# Side-chain replacements in a minibinder against heme oxygenase

A histidine, the residue with which heme oxygenases hold the iron of the heme they degrade, marked the site examined here. Around it lay helices bearing glycines, aromatic rings and charged side chains. The binder was a helical protein of 74 residues.

Target sequence: MTAPSKSLPLILSELRTATTRQHRVLEKRIPFFTVDLLLYTRLIEAYYGFYRPLENLLFPVATNIPGLDWLMRSKTPSLEADLYALGLDAAAIDAIPLCPFSLQPRSIADVLGVLYVLEGATLGGQSLRNGLYSRLGVDEHTGGRFFSVYGPSTLLMWRGFLACLYEVCDPVERAESVVAAQATFESFENWLERCEVLV

Starting binder sequence: MTEEEKQLAKNYAMLDKVLEKLNEEYGGNAEEPSDVQKEALVAYAQDIIDDNPGISDDDLEKLLAEHVDAYLSR

Here is the predicted structure of the unmutated complex.
């Protein structure tokens, strides 16, 4: 007798199906395995320029999503700490170009779609940590905090996010999450390309 | 073969074992990771070892399986 097979919840399956190609294209273009410290610093600058304005747009809705704990999830403080550790001063950080987002996420479904991309990047980033730290000579205190932001709590934080995501049951709301996730991947790739940090 | 090379080979073998178990749990429908994703997951297995000196193979497999399941589900 075999155990019953399992399947992904519908919203997660839909998000994955709709974004897998964008994700695989982007993961091949970000030079995680070849980056030196100079290019790494520019990559963190580009990430800060993306995350800071995006997280500001998410904040008004995200703080009201039950169980999300948005303040625990914001990555802008970790990126800023990394930039200081990498040698930027406050004036240099204030001068970092910011991604010009044209639309504000308005619904819980939109925000969760954006967060699917950002929280997934955090989970993926934890997998890259050892290689980056060893090659670059950094750790979570000296420029690598973004790749270990949740540390040993990474799976707990991902599962907590999924619990919020799984409350999106209505087909229209699920479609909104999917569109928001696709748009976020597209914006992220376009921004990183504009920042000239992609291969 | 260096100890690092032996451990790397063990990490790949363990990842293959985990992937086979997850595929069976998903009724043969689990998505196969890309080569880039496999490299990242093997690196994560090494992170667990580095963060937990002396970890048993069984405990490593459990922690790796939880991460791989989450990683491939995203």
């Amino acid at each position: 007798m075999t155990a019953p097979s399992k399947s992904l919840p519908l919203i997660l399956s839909e998000l994955r199906t709709a974004t897998t190609r964008q994700h695989r294209v982007l993961e091949k273009r970000i030079p995680f395995f070849t980056v030196d410290l100079l290019l790494y610093t520019r990559l963190i600058e580009a990430y800060y320029g993306f995350y800071r304005p995006l997280e500001n747009l998410l904040f008004p809705v995200a703080t009201n999503i039950p169980g999300l704990d948005w303040l625990m999830r914001s990555k802008t403080p970790s990126l800023e700490a990394d930039l200081y550790a990498l040698g930027l001063d406050a004036a240099a950080i204030d001068a970092i170009p910011l991604c010009p987002f044209s639309l504000q996420p308005r619904s819980i479904a939109d925000v969760l779609g954006v967060l699917y991309v950002l929280e997934g990047a955090t989970l993926g980033g934890q997998s890259l940590r050892n290689g980056l730290y060893s090659r670059l000579g950094v750790d979570e205190h000296t420029g690598g905090r973004f790749f270990s932001v949740y540390g040993p709590s990474t799976l707990l934080m991902w599962r907590g996010f999924l619990a919020c995501l799984y409350e999106v049951c209505d087909p229209v709301e699920r479609a909104e999450s999917v569109v928001a996730a696709q748009a976020t991947f597209e914006s992220f790739e376009n921004w990183l390309e504009r920042c000239e940090v992609l291969v | 073969m260096t100890e690092e090379e032996k451990q790397l080979a063990k990490n790949y073998a363990m990842l293959d074992k985990v992937l086979e178990k997850l595929n069976e749990e998903y009724g043969g429908n689990a998505e196969e990771p890309s080569d880039v994703q496999k490299e990242a997951l093997v690196a994560y297995a090494q992170d667990i070892i580095d963060d937990n000196p002396g970890i048993s193979d069984d405990d490593l497999e459990k922690l790796l399986a939880e991460h791989v399941d989450a990683y491939l589900s995203r």

All structures and binding outcomes were computed predictions, and none was checked by experiment. Each variant carried one replacement in the baseline, the best design up to that point. Target residues are identified as such, and all others belong to the binder.

## Helix 2 and the C-terminus

A40I enlarged an alanine in helix 2, whose contacts were unknown because the starting design could not be placed reliably. Judged against the baseline, the variant's predicted hold was far firmer. I40 rested against target F33, S127 and L128, suggesting that the branched hydrocarbon reached surface that a methyl could not. A40I was carried forward.

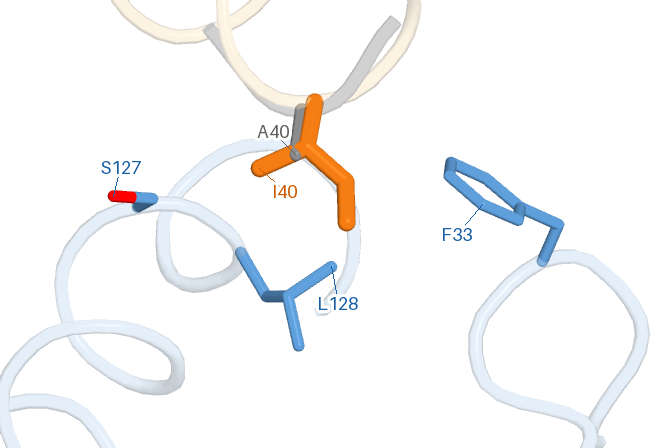
A40I is shown with the old side chain in gray, the new one in orange, and target F33, S127 and L128 in blue. These views use one predicted model apiece and draw its polar contacts as dashes; only those that persist from model to model count as bonds in the text.

Y44Q exchanged a helix 2 tyrosine, which lay against target S127, for a smaller amide. The bottom line was poorer predicted binding. Q44 only grazed target S127, and H67 lost its hydrogen bond to that serine, either of which may have contributed. Y44 stayed.

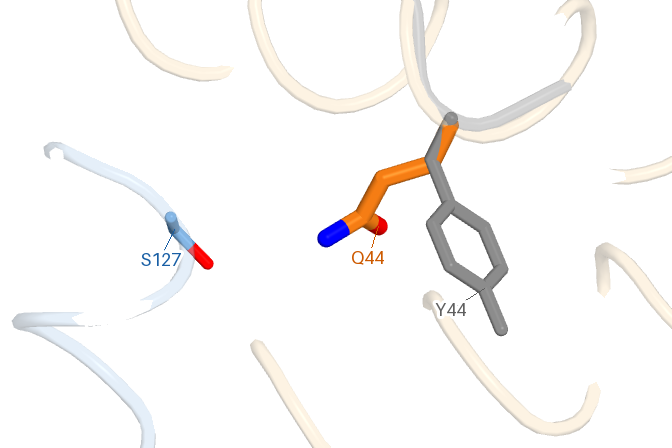
Y44Q is shown beside target S127, with the old binder laid onto the new pose.

R74E reversed the charge of the terminal arginine, which contacted target H23, G120, L123 and W158, hydrogen-bonded to target R16 and H23, and formed a salt bridge with target E27. Against the baseline, it likely lost on predicted binding by a wide margin, and it was dropped. No reliable complex emerged. A carboxylate was probably ill suited to a partly nonpolar pocket beside target E27.

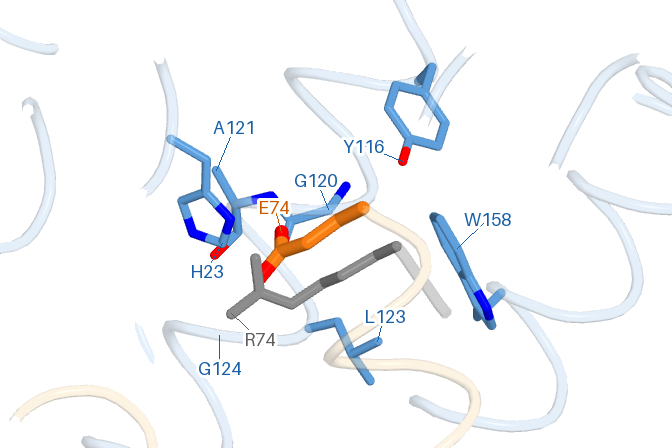
R74E is shown among target H23, Y116, G120, L123 and W158.

## The connecting loop and the helix ends

S34E lengthened a loop serine that only brushed target R24 and E27. The modelled hold was neither firmer nor looser, so S34 remained. E34 formed salt bridges with target R24 and K28, a gain perhaps offset by the lost hydrogen bond between Y71 and target E27.

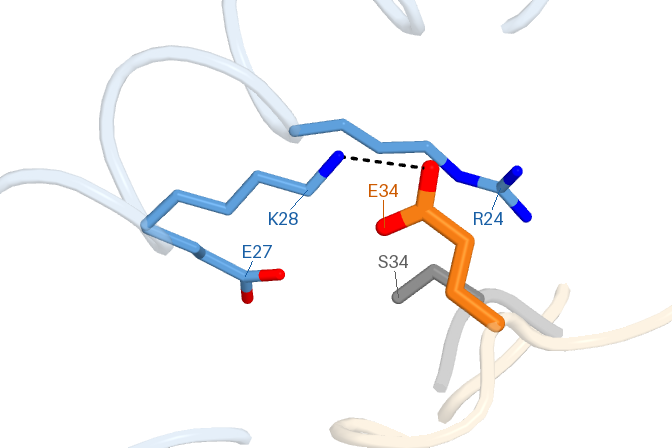
S34E is shown near target R24, E27 and K28.

E25K reversed a charge in helix 1, where the glutamate shared a backbone-to-backbone hydrogen bond with target K6. The net result was much poorer predicted binding, and E25 was retained. The variant could not be positioned with confidence. A backbone bond did not explain this sensitivity, although repulsion from target K6 was plausible.

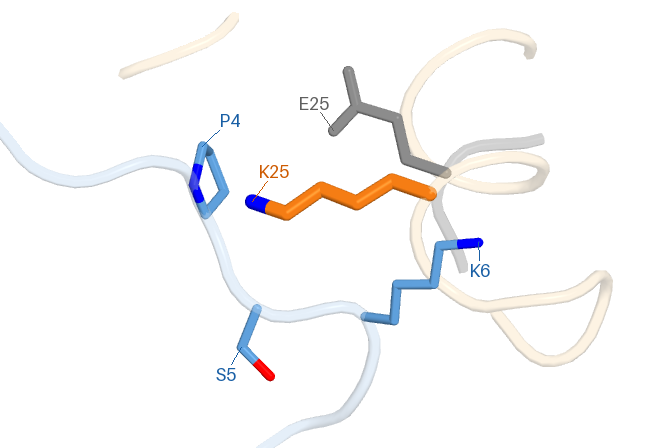
E25K is shown beside target P4, S5 and K6.

S73A removed a helix 3 hydroxyl in marginal contact with target L8, L12, R16 and Y116. It likely tied with the baseline on predicted binding and was not adopted. Alanine skimmed the same residues, suggesting that the hydroxyl contributed little in this background.

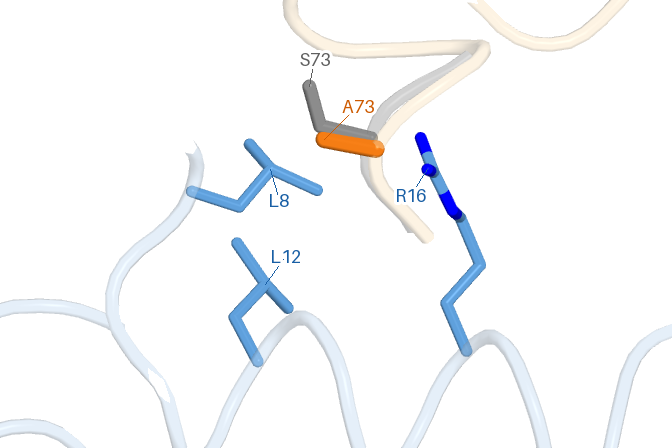
S73A is shown near target L8, L12 and R16.

Y26L placed leucine where a helix 1 tyrosine lay along target K6, S7 and L8. The predicted hold was far looser, so Y26 was kept. The binder had no dependable placement, possibly because leucine could not cover this target loop as a broad ring did.

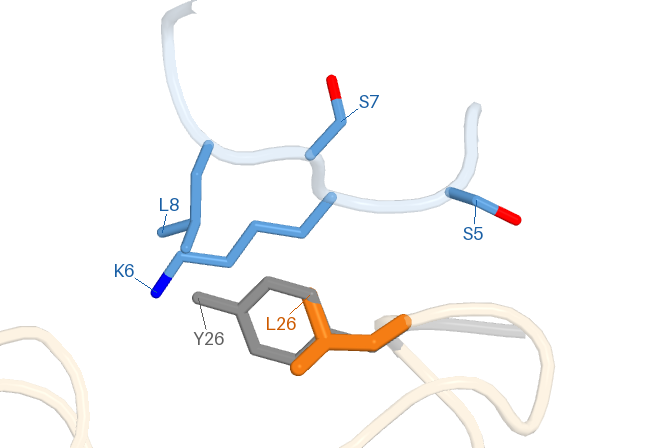
Y26L is shown against target S5, K6, S7 and L8.

## The histidine pocket and the polar face of helix 2

R74F put an aromatic ring in place of the arginine that contacted target H23, G120, L123 and W158 and paired with target E27. The bottom line was improved predicted binding. F74 gave up the salt bridge but nestled among target H23, Y116, G120, W158 and F185, while S73 gained a hydrogen bond to target W158. The aromatic lining apparently suited a ring better than either charge, and R74F entered the baseline.

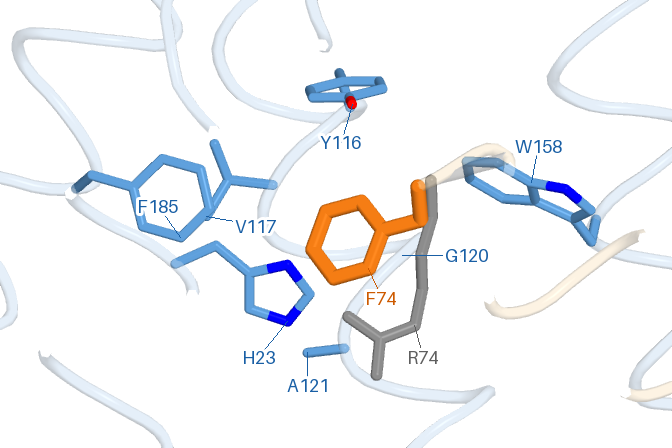
R74F is shown among target H23, Y116, G120, W158 and F185.

Y44Q was made in the F74 background, where the tyrosine still leaned on target S127. Against this baseline, it likely won on predicted binding and was carried forward. Q44 now both touched target S127 and hydrogen-bonded to it. Since the same replacement had been unfavorable alongside R74, F74 may have seated the binder so that the amide could reach the hydroxyl.

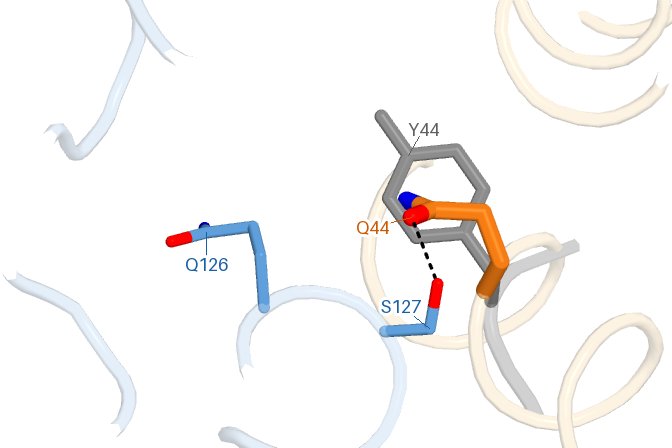
Y44Q is shown beside target Q126 and S127.

D47K reversed the charge of a helix 2 aspartate that formed a salt bridge with target R129 and a hydrogen bond with target N130. The computed hold was firmer, and K47 was adopted. The lysine lay along target Q126 and N130, and D50 picked up a hydrogen bond to the latter. These gains presumably outweighed the like charge of nearby target R129.

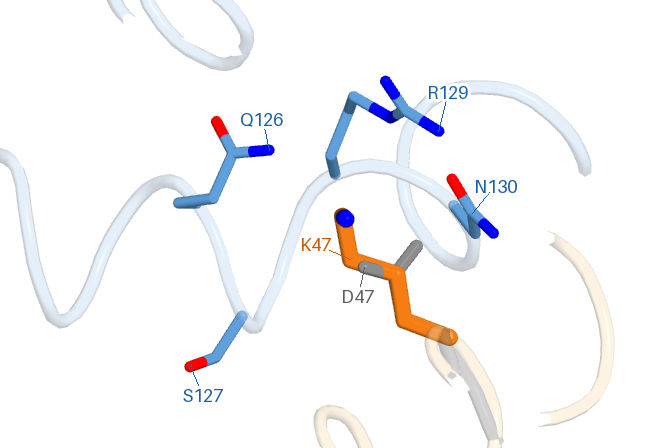
D47K is shown with target Q126, S127, R129 and N130.

K47R kept the positive charge of the lysine resting on target Q126 and N130. On balance, predicted binding was unaffected, so K47 stayed. Arginine added contact with target R129 and a hydrogen bond to the backbone of target Q126. Losses elsewhere, including the bond from Y71 to target H23, may have cancelled the benefit.

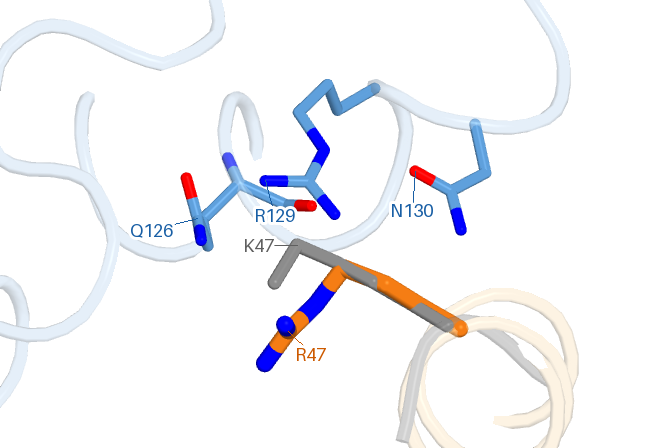
K47R is shown with target Q126, R129 and N130.

D51E extended a helix 2 acid paired with target R129. It likely tied on predicted binding and was set aside. The salt bridge persisted, suggesting that either length could present the charge.

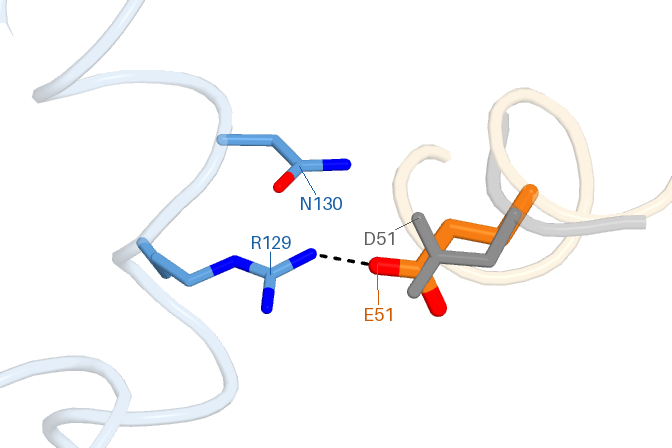
D51E is shown near target R129 and N130.

## Positions around the target's histidine-bearing helix

E32M replaced a loop glutamate whose backbone hydrogen-bonded to target R24. The modelled hold was neither firmer nor looser, and E32 remained. Methionine preserved the bond, consistent with a minor role for the side chain.

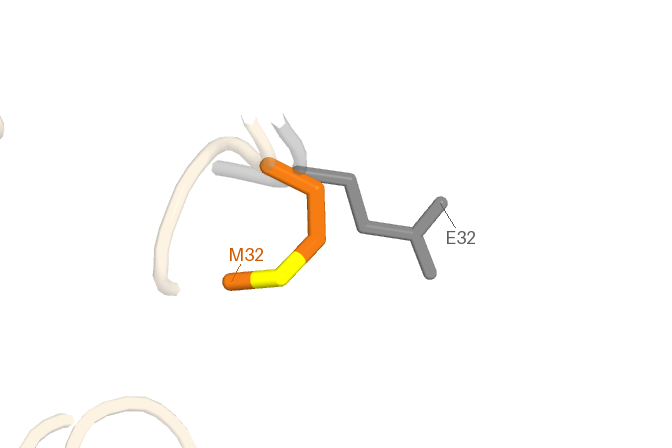
E32M is shown with no target residue close enough to be drawn.

F74R restored arginine where the ring sat among target H23, Y116, G120, W158 and F185. The net result was much poorer predicted binding. Arginine regained the salt bridge with target E27 but lost contact with target Y116 and F185, while Y71 and S73 lost hydrogen bonds to target H23 and W158, respectively. The ion pair seemingly could not compensate, and F74 was retained.

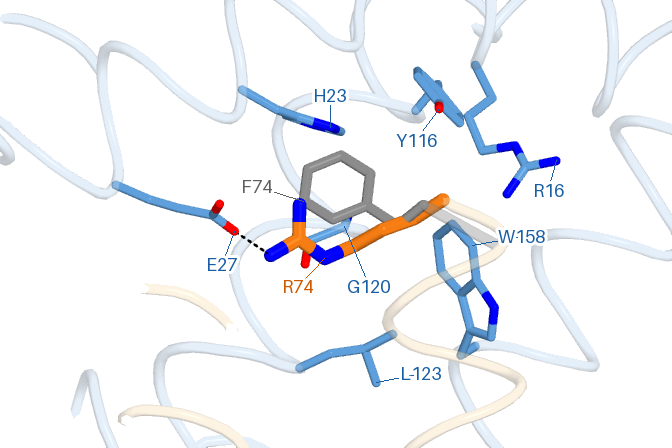
F74R is shown among target H23, E27, Y116, G120 and W158.

V36Y enlarged a helix 2 valine lying against target E27 and K28. It likely tied on predicted binding, so V36 stayed. Tyrosine reached target F33 and hydrogen-bonded to the backbones of target E27 and I30. Hydrogen bonds lost by D50 and Y71 possibly balanced these additions.

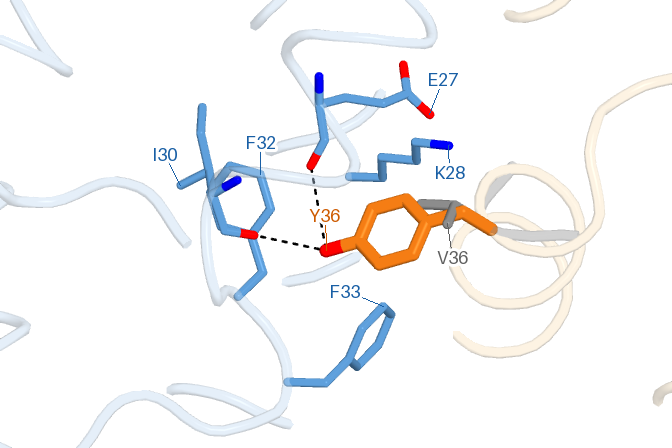
V36Y is shown beside target E27, K28, I30 and F33.

Y71Q replaced a helix 3 tyrosine that hydrogen-bonded to target H23 and E27 and covered target L123 and G124. The predicted hold was far looser, and Y71 was kept. Glutamine made neither bond and scarcely reached target L123 and G124. The position probably needed both a flat ring over the glycine and a polar tip with sufficient reach.

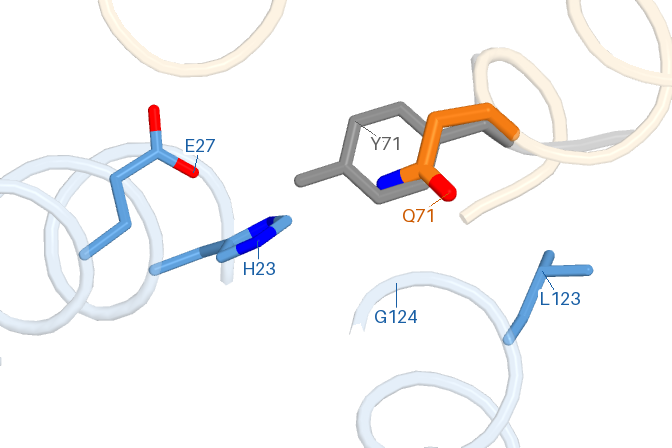
Y71Q is shown with target H23, E27, L123 and G124.

I40Y introduced a ring at the helix 2 isoleucine, which by then contacted target E27 and F33. The bottom line was much poorer predicted binding, and I40 remained. Y40 met target Q126 and S127 instead, and the binder shifted, separating E25 from target K6 and breaking the salt bridge between E31 and target R16. Tyrosine was probably too bulky where alanine had been too small.

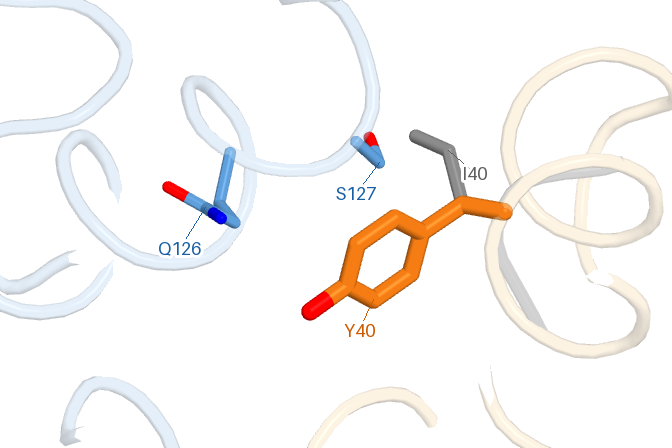
I40Y is shown near target Q126 and S127, with the old binder laid onto the new pose.

## The whole interface

The best design combined A40I, Y44Q, D47K and R74F. Its interface was modelled with confidence, and its predicted binding was far better than that of the start.

Final binder sequence: MTEEEKQLAKNYAMLDKVLEKLNEEYGGNAEEPSDVQKEILVAQAQKIIDDNPGISDDDLEKLLAEHVDAYLSF

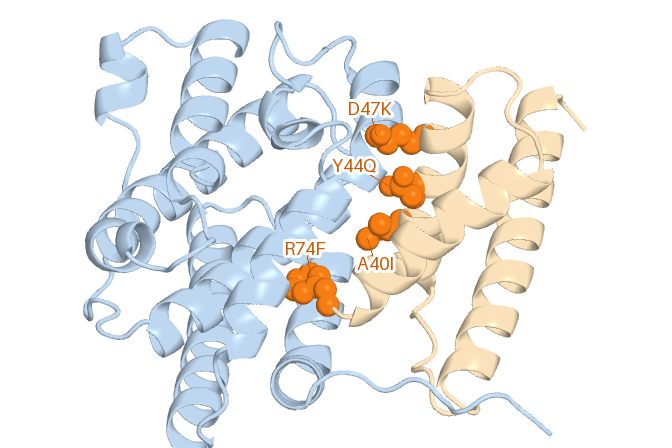
The final complex is shown with the target in pale blue, the binder in pale orange, and the side chains that differ from the start as orange spheres.

The predictions favored an interface carried by phenylalanine at 74 in the aromatic pocket beside target H23, tyrosine at 71 over target L123 and G124, and a medium-sized aliphatic side chain at 40 against target F33. They also favored glutamate at 25 and tyrosine at 26 along the target's N-terminal loop. On helix 2, they preferred a long basic side chain at 47 and, once F74 was present, glutamine at 44.

Positions 32, 34, 36, 51 and 73 tolerated the replacements tried, and extra polar contacts did not by themselves improve predicted binding. The choices to avoid were a charge at 74, lysine at 25, loss of the ring at 26 or 71, and a very small or bulky residue at 40.